The binder covers a surface of the DUF2493 domain-containing protein formed by the C-terminal strand, the helices on either side of it, and the strands and loops around the N-terminus. Hydrophobic side chains lie here among several lysines.

Target sequence: MKVIIAGGRDFQDYDTLKLKCNFTLSKSIDVEVVSGTCKGVDLLGERYAKEKDYPVKQFPADWSKGKSAGPIRNKQMAEYADGLIAFWDGKSKGTKNMIDLALSKGLKVQVYNY

Starting antibody Fv: VH: QVQLVQSGAEVKKPGASVKVSCKASGYTITNFFMHWVRQAPGQGLEWMGRIFPLFDYTKYAPRLQDRVTMTRDTSTSTVYMELSSLRSEDTAVYYCARMGLHYEDYWGQGTTVTVSS VL: DVVMTQSPLSLPVTLGQPASISCKSSQSLLLGGNPNDLNWFQQRPGQSPRRLIYWGSKRASGVPDRFSGSGSGTDFTLKISRVEAEDVGVYYCMQDYKGGETFGQGTRLEIK

Structure prediction before any mutation:
């Protein structure tokens, strides 16, 4: 299962992320973590993958494309992955964009509000 | 202990609407999809749709999309399913269910809706 | 959308004997990274449905090991190795692959 772990850039609570990802992925097989490489949840998701010995697929944004770089990268992730675990403060527009794209592509979605 | 408690049985006439409630306890409803599934007497299960209570996301079965509306009230931890323009074929037991990536499902007790002239 | 077709629709079985239920989808349910997005549910008389199998072959919590799921892509099978009296009910396959969820018509399992 290819799973995006995404969320707020201000999220730093690795213990909570680990607990929620362990719970959410406990019944998944062949896990690969998909990362947008941003600060916060993206990097904590990569740390989680490393500790679980899960492979990581990175999708960095090409910021030379301006304001659309994040959304373009999020669309690429949604096209590649099977699921999303999001940590969302209820306000971040970037995280909302990732959630909306995942839902529109029919990915399996889990959102944890913080 | 997750619980889903549904509103009581209803008897309706053709052309009316029905609104069934599903009150959740033991978890944060904004973190999980809620599904609605119905079952006519002697018939199979029919998925009606799902709602994500954190924001205004719904997806309905194509056969029902013109007549079904799902809403939520996060302050009371309650989701609602409303079915309009009722027909006798809508006589069924209506279930709410929390289903998702955890594969630890929770079902309401069911709500019997009877549509008769 | 995805159509799920079960056979047989009625399955009388002798207690202690095996049972097998088939489910076909109108399109492949295979996800990237290997698992199939196919589920099996049991509904005992007068009860809410209960998930037995997810990912085509994984048993849900508390499901006895006499239940097994197999298949891939479009063709799936639920097997009960030794039918017990408590297994009476209706069995549904369900897809939740990209879009809307759909159930098969159900297979009524009864003891002869």
């Amino acid at each position: 299962m290819k799973v995006i772990i995404a969320g707020g850039r201000d999220f730093q609570d690795y213990d909570t992320l680990k607990l929620k990802c362990n719970f959410t992925l406990s019944k998944s097989i062949d896990v690969e973590v998909v990362s947008g490489t941003c600060k916060g949840v993206d990097l904590l998701g990569e740390r989680y993958a490393k500790e679980k010995d899960y492979p990581v697929k990175q999708f960095p944004a090409d910021w030379s494309k301006g304001k659309s770089a994040g959304p373009i990268r999020n669309k690429q992730m949604a096209e590649y992955a099977d699921g999303l675990i999001a940590f969302w403060d209820g306000k971040s527009k970037g995280t909302k964009n990732m959630i909306d794209l995942a839902l529109s592509k029919g990915l399996k979605v889990q959102v944890y509000n913080y | 202990q997750v619980q889903l408690v549904q509103s009581g049985a209803e008897v309706k006439k053709p052309g009316a609407s029905v609104k069934v409630s599903c009150k959740a306890s033991g978890y944060t409803i904004t973190n999980f999809f809620m599904h609605w599934v119905r079952q006519a007497p002697g018939q199979g299960l029919e998925w009606m749709g799902r709602i994500f209570p954190l924001f205004d996301y719904t997806k309905y079965a194509p056969r029902l999309q013109d007549r079904v509306t799902m809403t939520r009230d996060t302050s009371t931890s309650t989701v609602y399913m409303e079915l309009s323009s009722l027909r006798s074929e809508d006589t069924a037991v209506y279930y709410c269910a929390r289903m998702g990536l955890h594969y630890e499902d929770y079902w309401g007790q069911g709500t019997t809706v009877t549509v008769s002239s | 959308d995805v159509v799920m077709t079960q056979s047989p629709l009625s399955l009388p079985v002798t207690l202690g004997q095996p049972a097998s239920i088939s489910c076909k989808s109108s399109q492949s349910l295979l996800l990237g990274g290997n698992p199939n997005d196919l589920n099996w549910f049991q509904q005992r008389p007068g009860q809410s449905p209960r998930r037995l199998i997810y990912w085509g072959s994984k048993r849900a919590s508390g499901v006895p090991d006499r239940f097994s799921g197999s298949g891939s892509g479009t063709d799936f099978t639920l097997k009960i190795s030794r039918v017990e009296a408590e297994d009476v009910g209706v069995y549904y396959c369900m897809q939740d692959y990209k879009g809307g969820e759909t159930f098969g018509q159900g297979t009524r399992l009864e003891i002869k």

Residues are numbered sequentially along each chain. Binder residues are marked VH or VL, and all others belong to the target. At the start, CDR-H1 and CDR-H2 cover Gln110 to Tyr112 and the helix bearing Leu103, CDR-H3 reaches Phe23 and Thr24, and VL meets Lys27, Ile29, Asp82 and Lys108. All structures and outcomes described here are computed, and none has been tested experimentally.

## Candidate 1: VH 33

VH p.Phe33Trp is predicted to boost binding greatly over the starting design. Both rings rest against Leu103 from CDR-H1, but tryptophan also forms a hydrogen bond to the backbone of Val109. The indole NH, which phenylalanine lacks, probably anchors the loop to the strand while preserving the hydrophobic contact. Nearby, VH Phe32 shifts from Gln110 to Phe23. This candidate becomes the parent sequence.

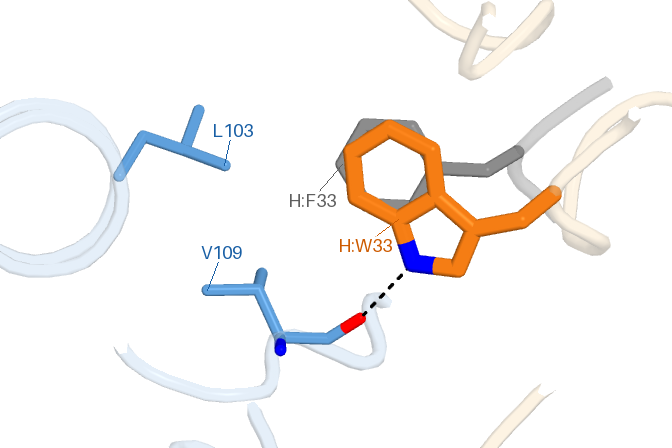
VH p.Phe33Trp beside Leu103 and Val109, with the old side chain in gray, the new one in orange and target residues in blue. Here and below, any dashes link polar atoms that lie close in one sampled model; the text follows the consensus of the predictions, so the two can differ.

## Candidate 2: VH 55 and VH 102

VH p.Phe55Val + VH p.His102Tyr underperforms the parent sequence in silico and is dropped. In CDR-H2, VH Phe55 covers Trp88, Ile99, Leu103 and Val111, whereas valine only grazes Asp100 and Leu103. VH Tyr102 adds hydrogen bonds to Lys27 and Tyr112, but VH Trp33 loses its bond to Val109. The losses may outweigh the gains, although the two mutations cannot be judged separately.

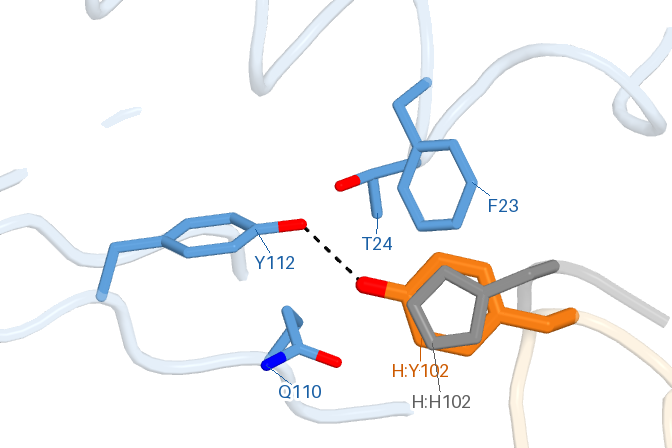
VH p.His102Tyr with target Phe23, Thr24, Gln110 and Tyr112.

## Candidate 3: VH 31

With VH p.Asn31Asp, predicted binding is stronger, and the mutation is retained. This CDR-H1 residue keeps its backbone hydrogen bond to Gln110 and its contact with Tyr112, while giving up a bond to the Val111 backbone. These contacts do not explain the gain. One possibility is that a negative charge suits the vicinity of Lys20, although no salt bridge appears at this stage.

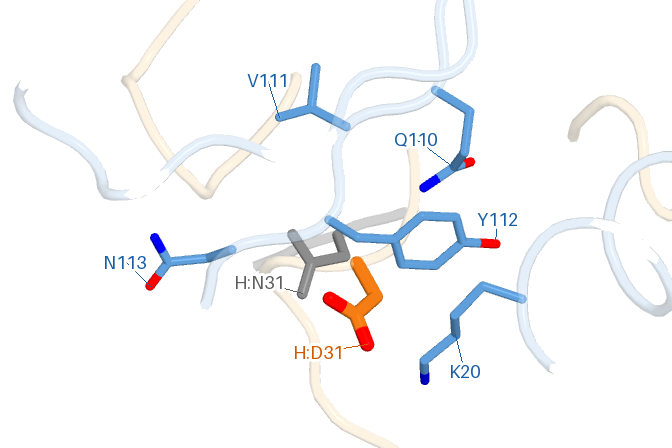
VH p.Asn31Asp with target Lys20 and Gln110 to Asn113.

## Candidate 4: VH 101 and VL 96

The candidate carrying VH p.Leu101Trp + VL p.Asp96Glu is expected to be a stronger binder and becomes the parent sequence. In CDR-H3, leucine reaches only Thr24 and Lys108. Tryptophan also meets Met1, Val3, Leu25, Gly83, Leu84, Ile85 and Gln110, and hydrogen-bonds to Ser28. In CDR-L3, glutamate preserves the salt bridge to Lys108 but loses a backbone hydrogen bond to it. Filling a largely hydrophobic pocket is a plausible explanation, though neither mutation is tested alone.

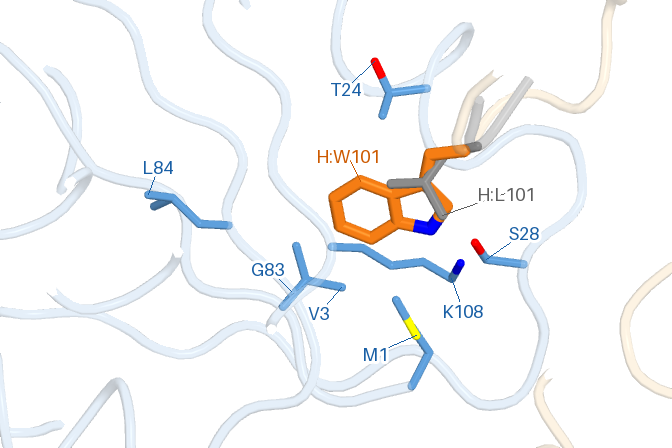
VH p.Leu101Trp among target Met1, Val3, Thr24, Ser28, Gly83, Leu84 and Lys108.

## Candidate 5: VL 58

VL p.Lys58Ile leaves predicted binding essentially unchanged. The CDR-L2 lysine only brushes Ile29, while isoleucine settles against it. Pairing aliphatic side chains is chemically reasonable, but this contact with a target loop seems to add little, and the parent sequence stands.

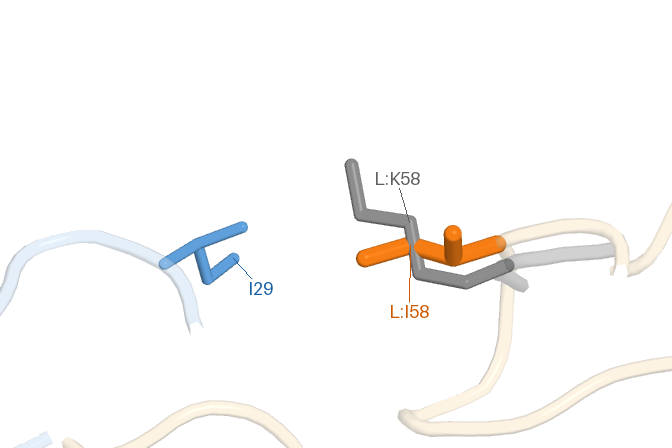
VL p.Lys58Ile next to target Ile29.

## Candidate 6: VL 55

VL p.Trp55Tyr performs on a par with the parent sequence in silico and is not adopted. The CDR-L2 tryptophan has only glancing contacts with Lys27, Ser28 and Lys108. Tyrosine lies more firmly against Lys108, which also gains a hydrogen bond with VH Tyr103. The position appears to accept either aromatic ring.

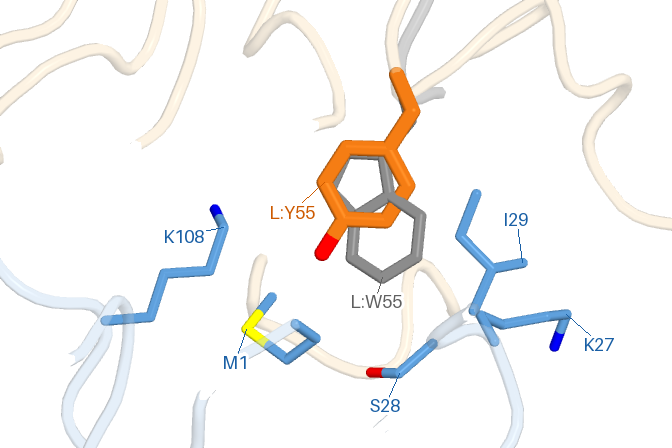
VL p.Trp55Tyr with target Met1, Lys27, Ser28, Ile29 and Lys108.

## Candidate 7: VH 30 and VL 99

VH p.Thr30Leu + VL p.Gly99Leu is predicted to diminish binding sharply and is discarded. The original residues skim Val111 and Gly106, respectively, and neither leucine finds a lasting contact. VH Asp31 loses the salt bridge to Lys20 that it now makes in the parent sequence, and VH Trp101 loses its bond to Ser28. Replacing a flexible glycine could distort CDR-L3 and shift the binder, but the VH mutation may also contribute.

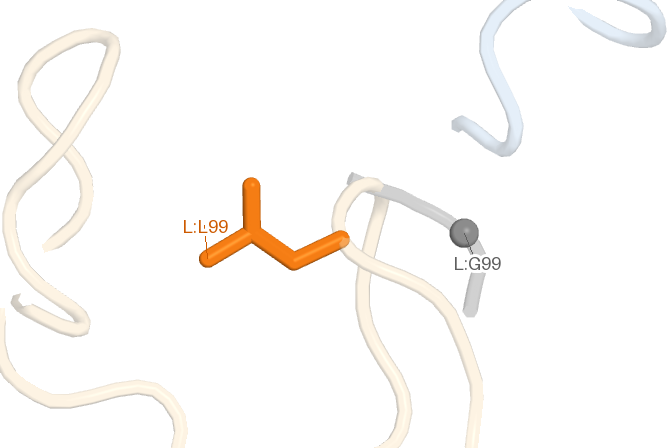
VL p.Gly99Leu, with the old binder laid onto the new pose and no target residue near enough to draw.

## Candidate 8: VH 31

Predicted binding is much weaker with VH p.Asp31Leu, so aspartate stays. The backbone hydrogen bond to Gln110 survives, but leucine cannot pair with Lys20 and lies against Val111 instead of Tyr112. VH Leu54 also parts from Asn113. Aspartate thus fares better than asparagine, and far better than leucine, which suggests a preference for a polar, ideally acidic, side chain.

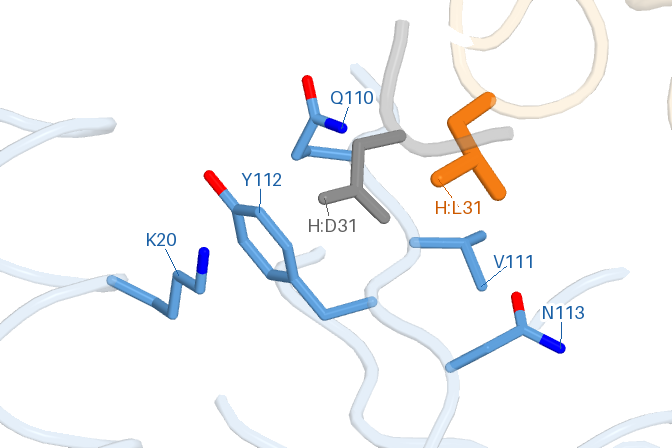
VH p.Asp31Leu with target Lys20 and Gln110 to Asn113.

## Candidate 9: VH 30

VH p.Thr30Phe makes no appreciable difference to predicted binding and is not kept. The faint contact with Val111 disappears, and the ring finds no stable partner, so bulk seems tolerable here. The salt bridge between VH Asp31 and Lys20 also disappears. Its loss alone is therefore unlikely to account for the large declines in candidates 7 and 8.

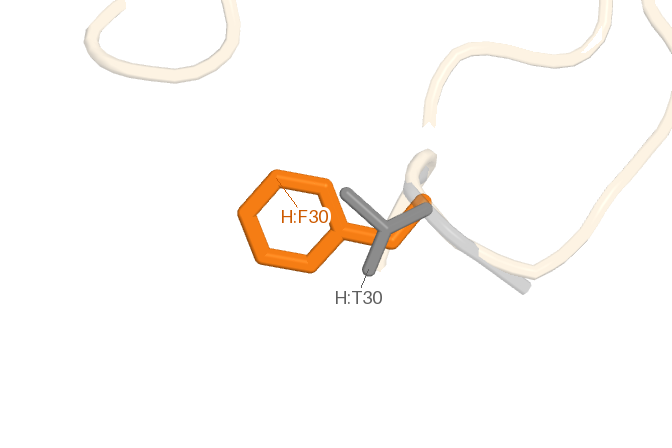
VH p.Thr30Phe, with no target residue near enough to draw.

## Candidate 10: VH 55 and VL 61

VH p.Phe55Trp + VL p.Ser61Tyr underperforms by a wide margin in silico, leaving the parent sequence in place. Tryptophan keeps Trp88, Ile99 and Leu103, gives up Val111, reaches Lys96 and hydrogen-bonds to Asp100. VL Tyr61 loses the light contact that serine makes with Lys27. Meanwhile, VH Asp31 separates from Lys20 and Tyr112, and VH Phe32 from Phe23. The added bulk may draw CDR-H2 closer at the expense of CDR-H1, although either mutation could be responsible.

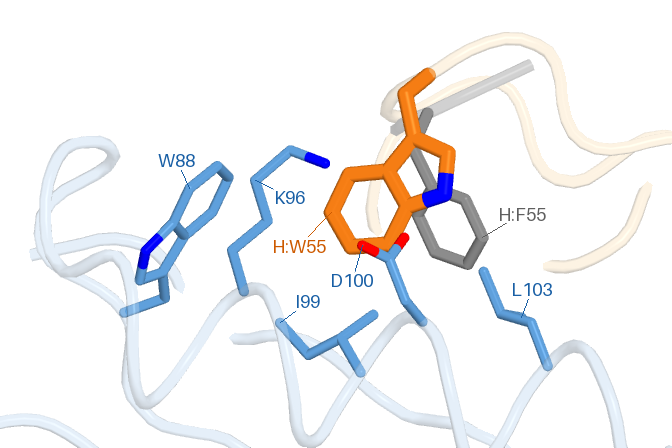
VH p.Phe55Trp with target Trp88, Lys96, Ile99, Asp100 and Leu103, the old binder laid onto the new pose.

## Candidate 11: VH 102

With VH p.His102Pro, the design is expected to bind about as well as the parent sequence, which is kept. Proline maintains the contact with Phe23 and adds Thr24, while the adjacent VH Trp101 trades Leu25 and Gly83 for Val109. CDR-H3 apparently accommodates the more rigid residue, and the polar groups of histidine seem dispensable.

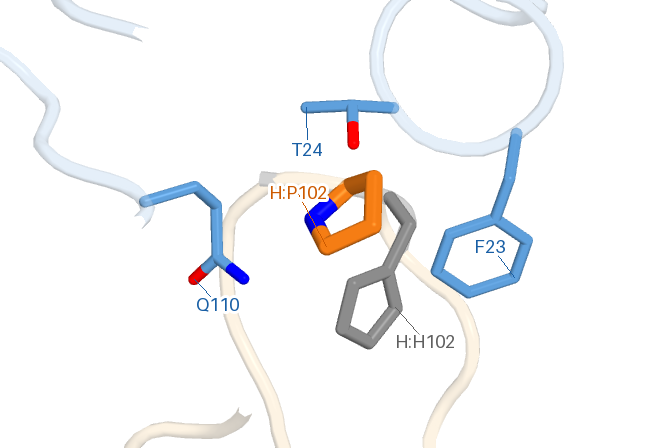
VH p.His102Pro with target Phe23, Thr24 and Gln110.

## Candidate 12: VH 32 and VH 104

VH p.Phe32Tyr + VH p.Glu104Ile yields much weaker predicted binding and is set aside. The ring at VH 32 moves from Phe23 to Gln110, and isoleucine loses the marginal contact of glutamate with Phe23. The polar links to Lys20 and Ser28 also break. The added hydroxyl may disfavor the position beside Phe23, or removing the glutamate may unsettle CDR-H3; this pair cannot distinguish the two.

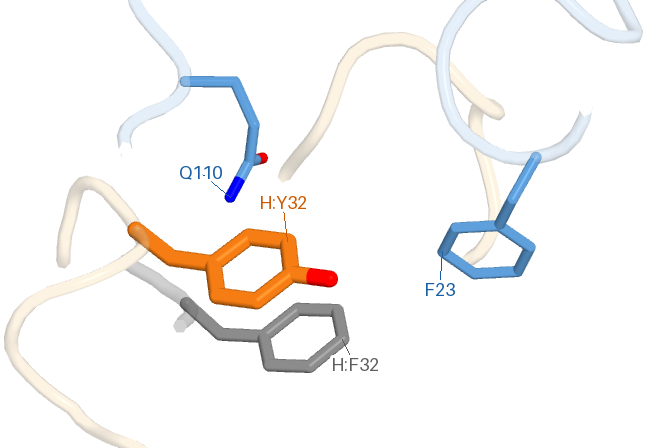
VH p.Phe32Tyr with target Phe23 and Gln110.

## Candidate 13: VH 57

VH p.Tyr57Leu is expected to give a far weaker binder, and tyrosine is retained. The CDR-H2 ring lies against Leu103, whereas leucine scarcely reaches it or Ile99. VH Trp101 also loses its hydrogen bond to Ser28. Because this mutation stands alone, it suggests that hydrophobicity is insufficient here and that the reach or flat face of tyrosine helps seat the binder on the helix.

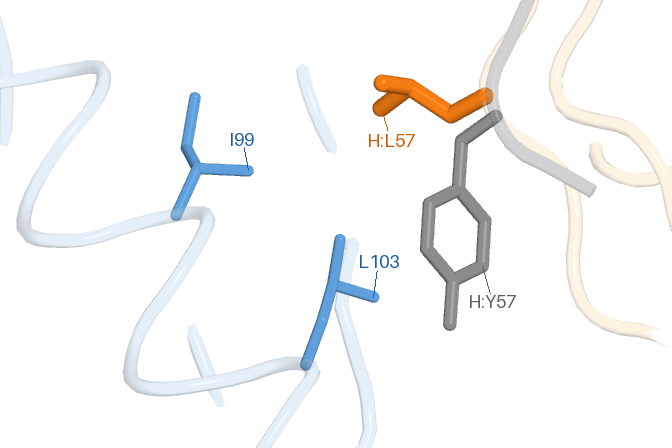
VH p.Tyr57Leu with target Ile99 and Leu103.

## Candidate 14: VH 32 and VL 31

VH p.Phe32Ile + VL p.Leu31Ile is predicted to diminish binding severely and is not carried forward. Neither isoleucine holds a contact, so VH 32 leaves Phe23 and VL 31 loses its slight hold on Asp82 and Lys108. VH Asp31 detaches from Lys20, Gln110 and Tyr112, and new contacts by VH Trp33 and VH Phe52 do not compensate. As in candidate 12, a large decline accompanies the loss of VH Phe32, again with a second mutation clouding the inference.

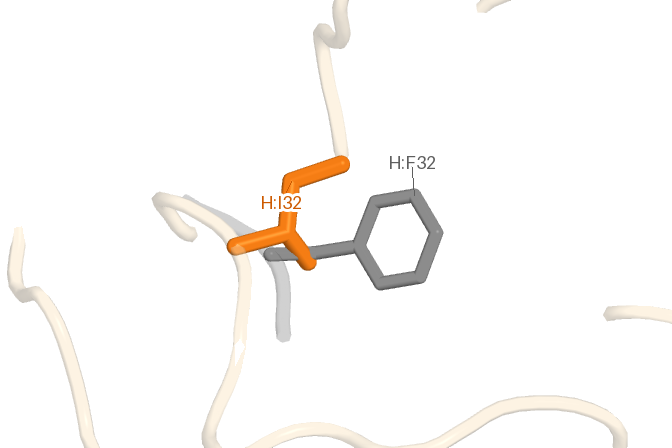
VH p.Phe32Ile, with the old binder laid onto the new pose and no target residue near enough to draw.

## Candidate 15: VH 55 and VL 31

VH p.Phe55Ile + VL p.Leu31Phe outperforms the parent sequence in silico and replaces it. Isoleucine keeps only Trp88 from the patch that phenylalanine covers. In CDR-L1, the new ring rests against Asp82, which leucine hardly reaches, and VH Trp101 gains Val109. Closer contact in these regions may offset the smaller CDR-H2 footprint, but the gain cannot be assigned to either mutation.

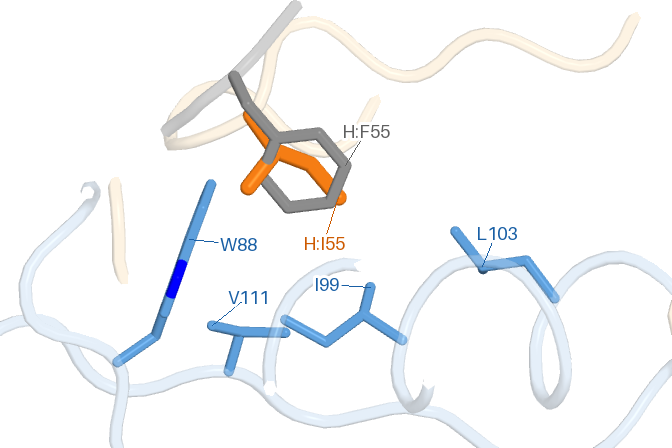
VH p.Phe55Ile with target Trp88, Ile99, Leu103 and Val111.

## The resulting interface

Candidate 15 is the best design overall, with far stronger predicted binding than the starting Fv and a confidently modelled interface. It carries p.Asn31Asp + p.Phe33Trp + p.Phe55Ile + p.Leu101Trp in VH and p.Leu31Phe + p.Asp96Glu in VL.

Final sequence: VH: QVQLVQSGAEVKKPGASVKVSCKASGYTITDFWMHWVRQAPGQGLEWMGRIFPLIDYTKYAPRLQDRVTMTRDTSTSTVYMELSSLRSEDTAVYYCARMGWHYEDYWGQGTTVTVSS VL: DVVMTQSPLSLPVTLGQPASISCKSSQSLLFGGNPNDLNWFQQRPGQSPRRLIYWGSKRASGVPDRFSGSGSGTDFTLKISRVEAEDVGVYYCMQEYKGGETFGQGTRLEIK

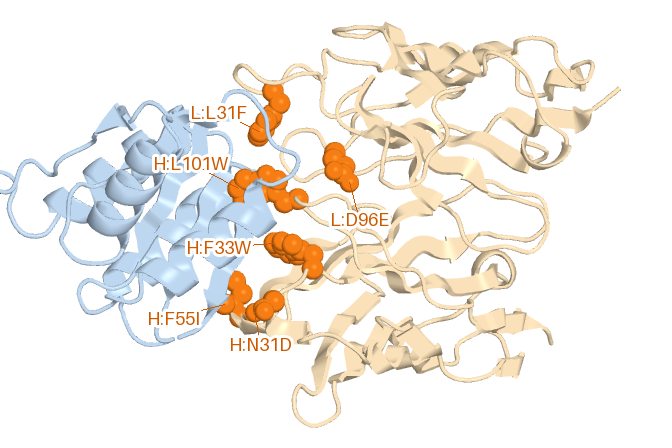
The final complex, with the target in pale blue, the binder in pale orange and side chains that differ from the start as orange spheres.

The predictions favor an interface carried mainly by VH aromatics. Single mutations support tryptophan at VH 33, which joins Leu103 to the Val109 backbone, tyrosine at VH 57 against Leu103, and aspartate at VH 31 near Lys20. Paired mutations suggest, less directly, tryptophan at VH 101 in the pocket around Val3 and Ile85, phenylalanine at VH 32 against Phe23, and isoleucine at VH 55 together with phenylalanine at VL 31. Acidic residues at VL 37 and VL 96 pair with Lys108 in both the starting and final models, although their charge is never removed to test its importance.

VL 55, VL 58, VH 30 and VH 102 tolerate the single mutations tried, without predicted benefit. The results argue against leucine at VH 31 or VH 57 and, more tentatively, against replacing VH Phe32, placing valine or tryptophan at VH 55, or enlarging VL Ser61 or VL Gly99. Added contacts appear worthwhile only when CDR-H1 stays seated along the target's C-terminal strand.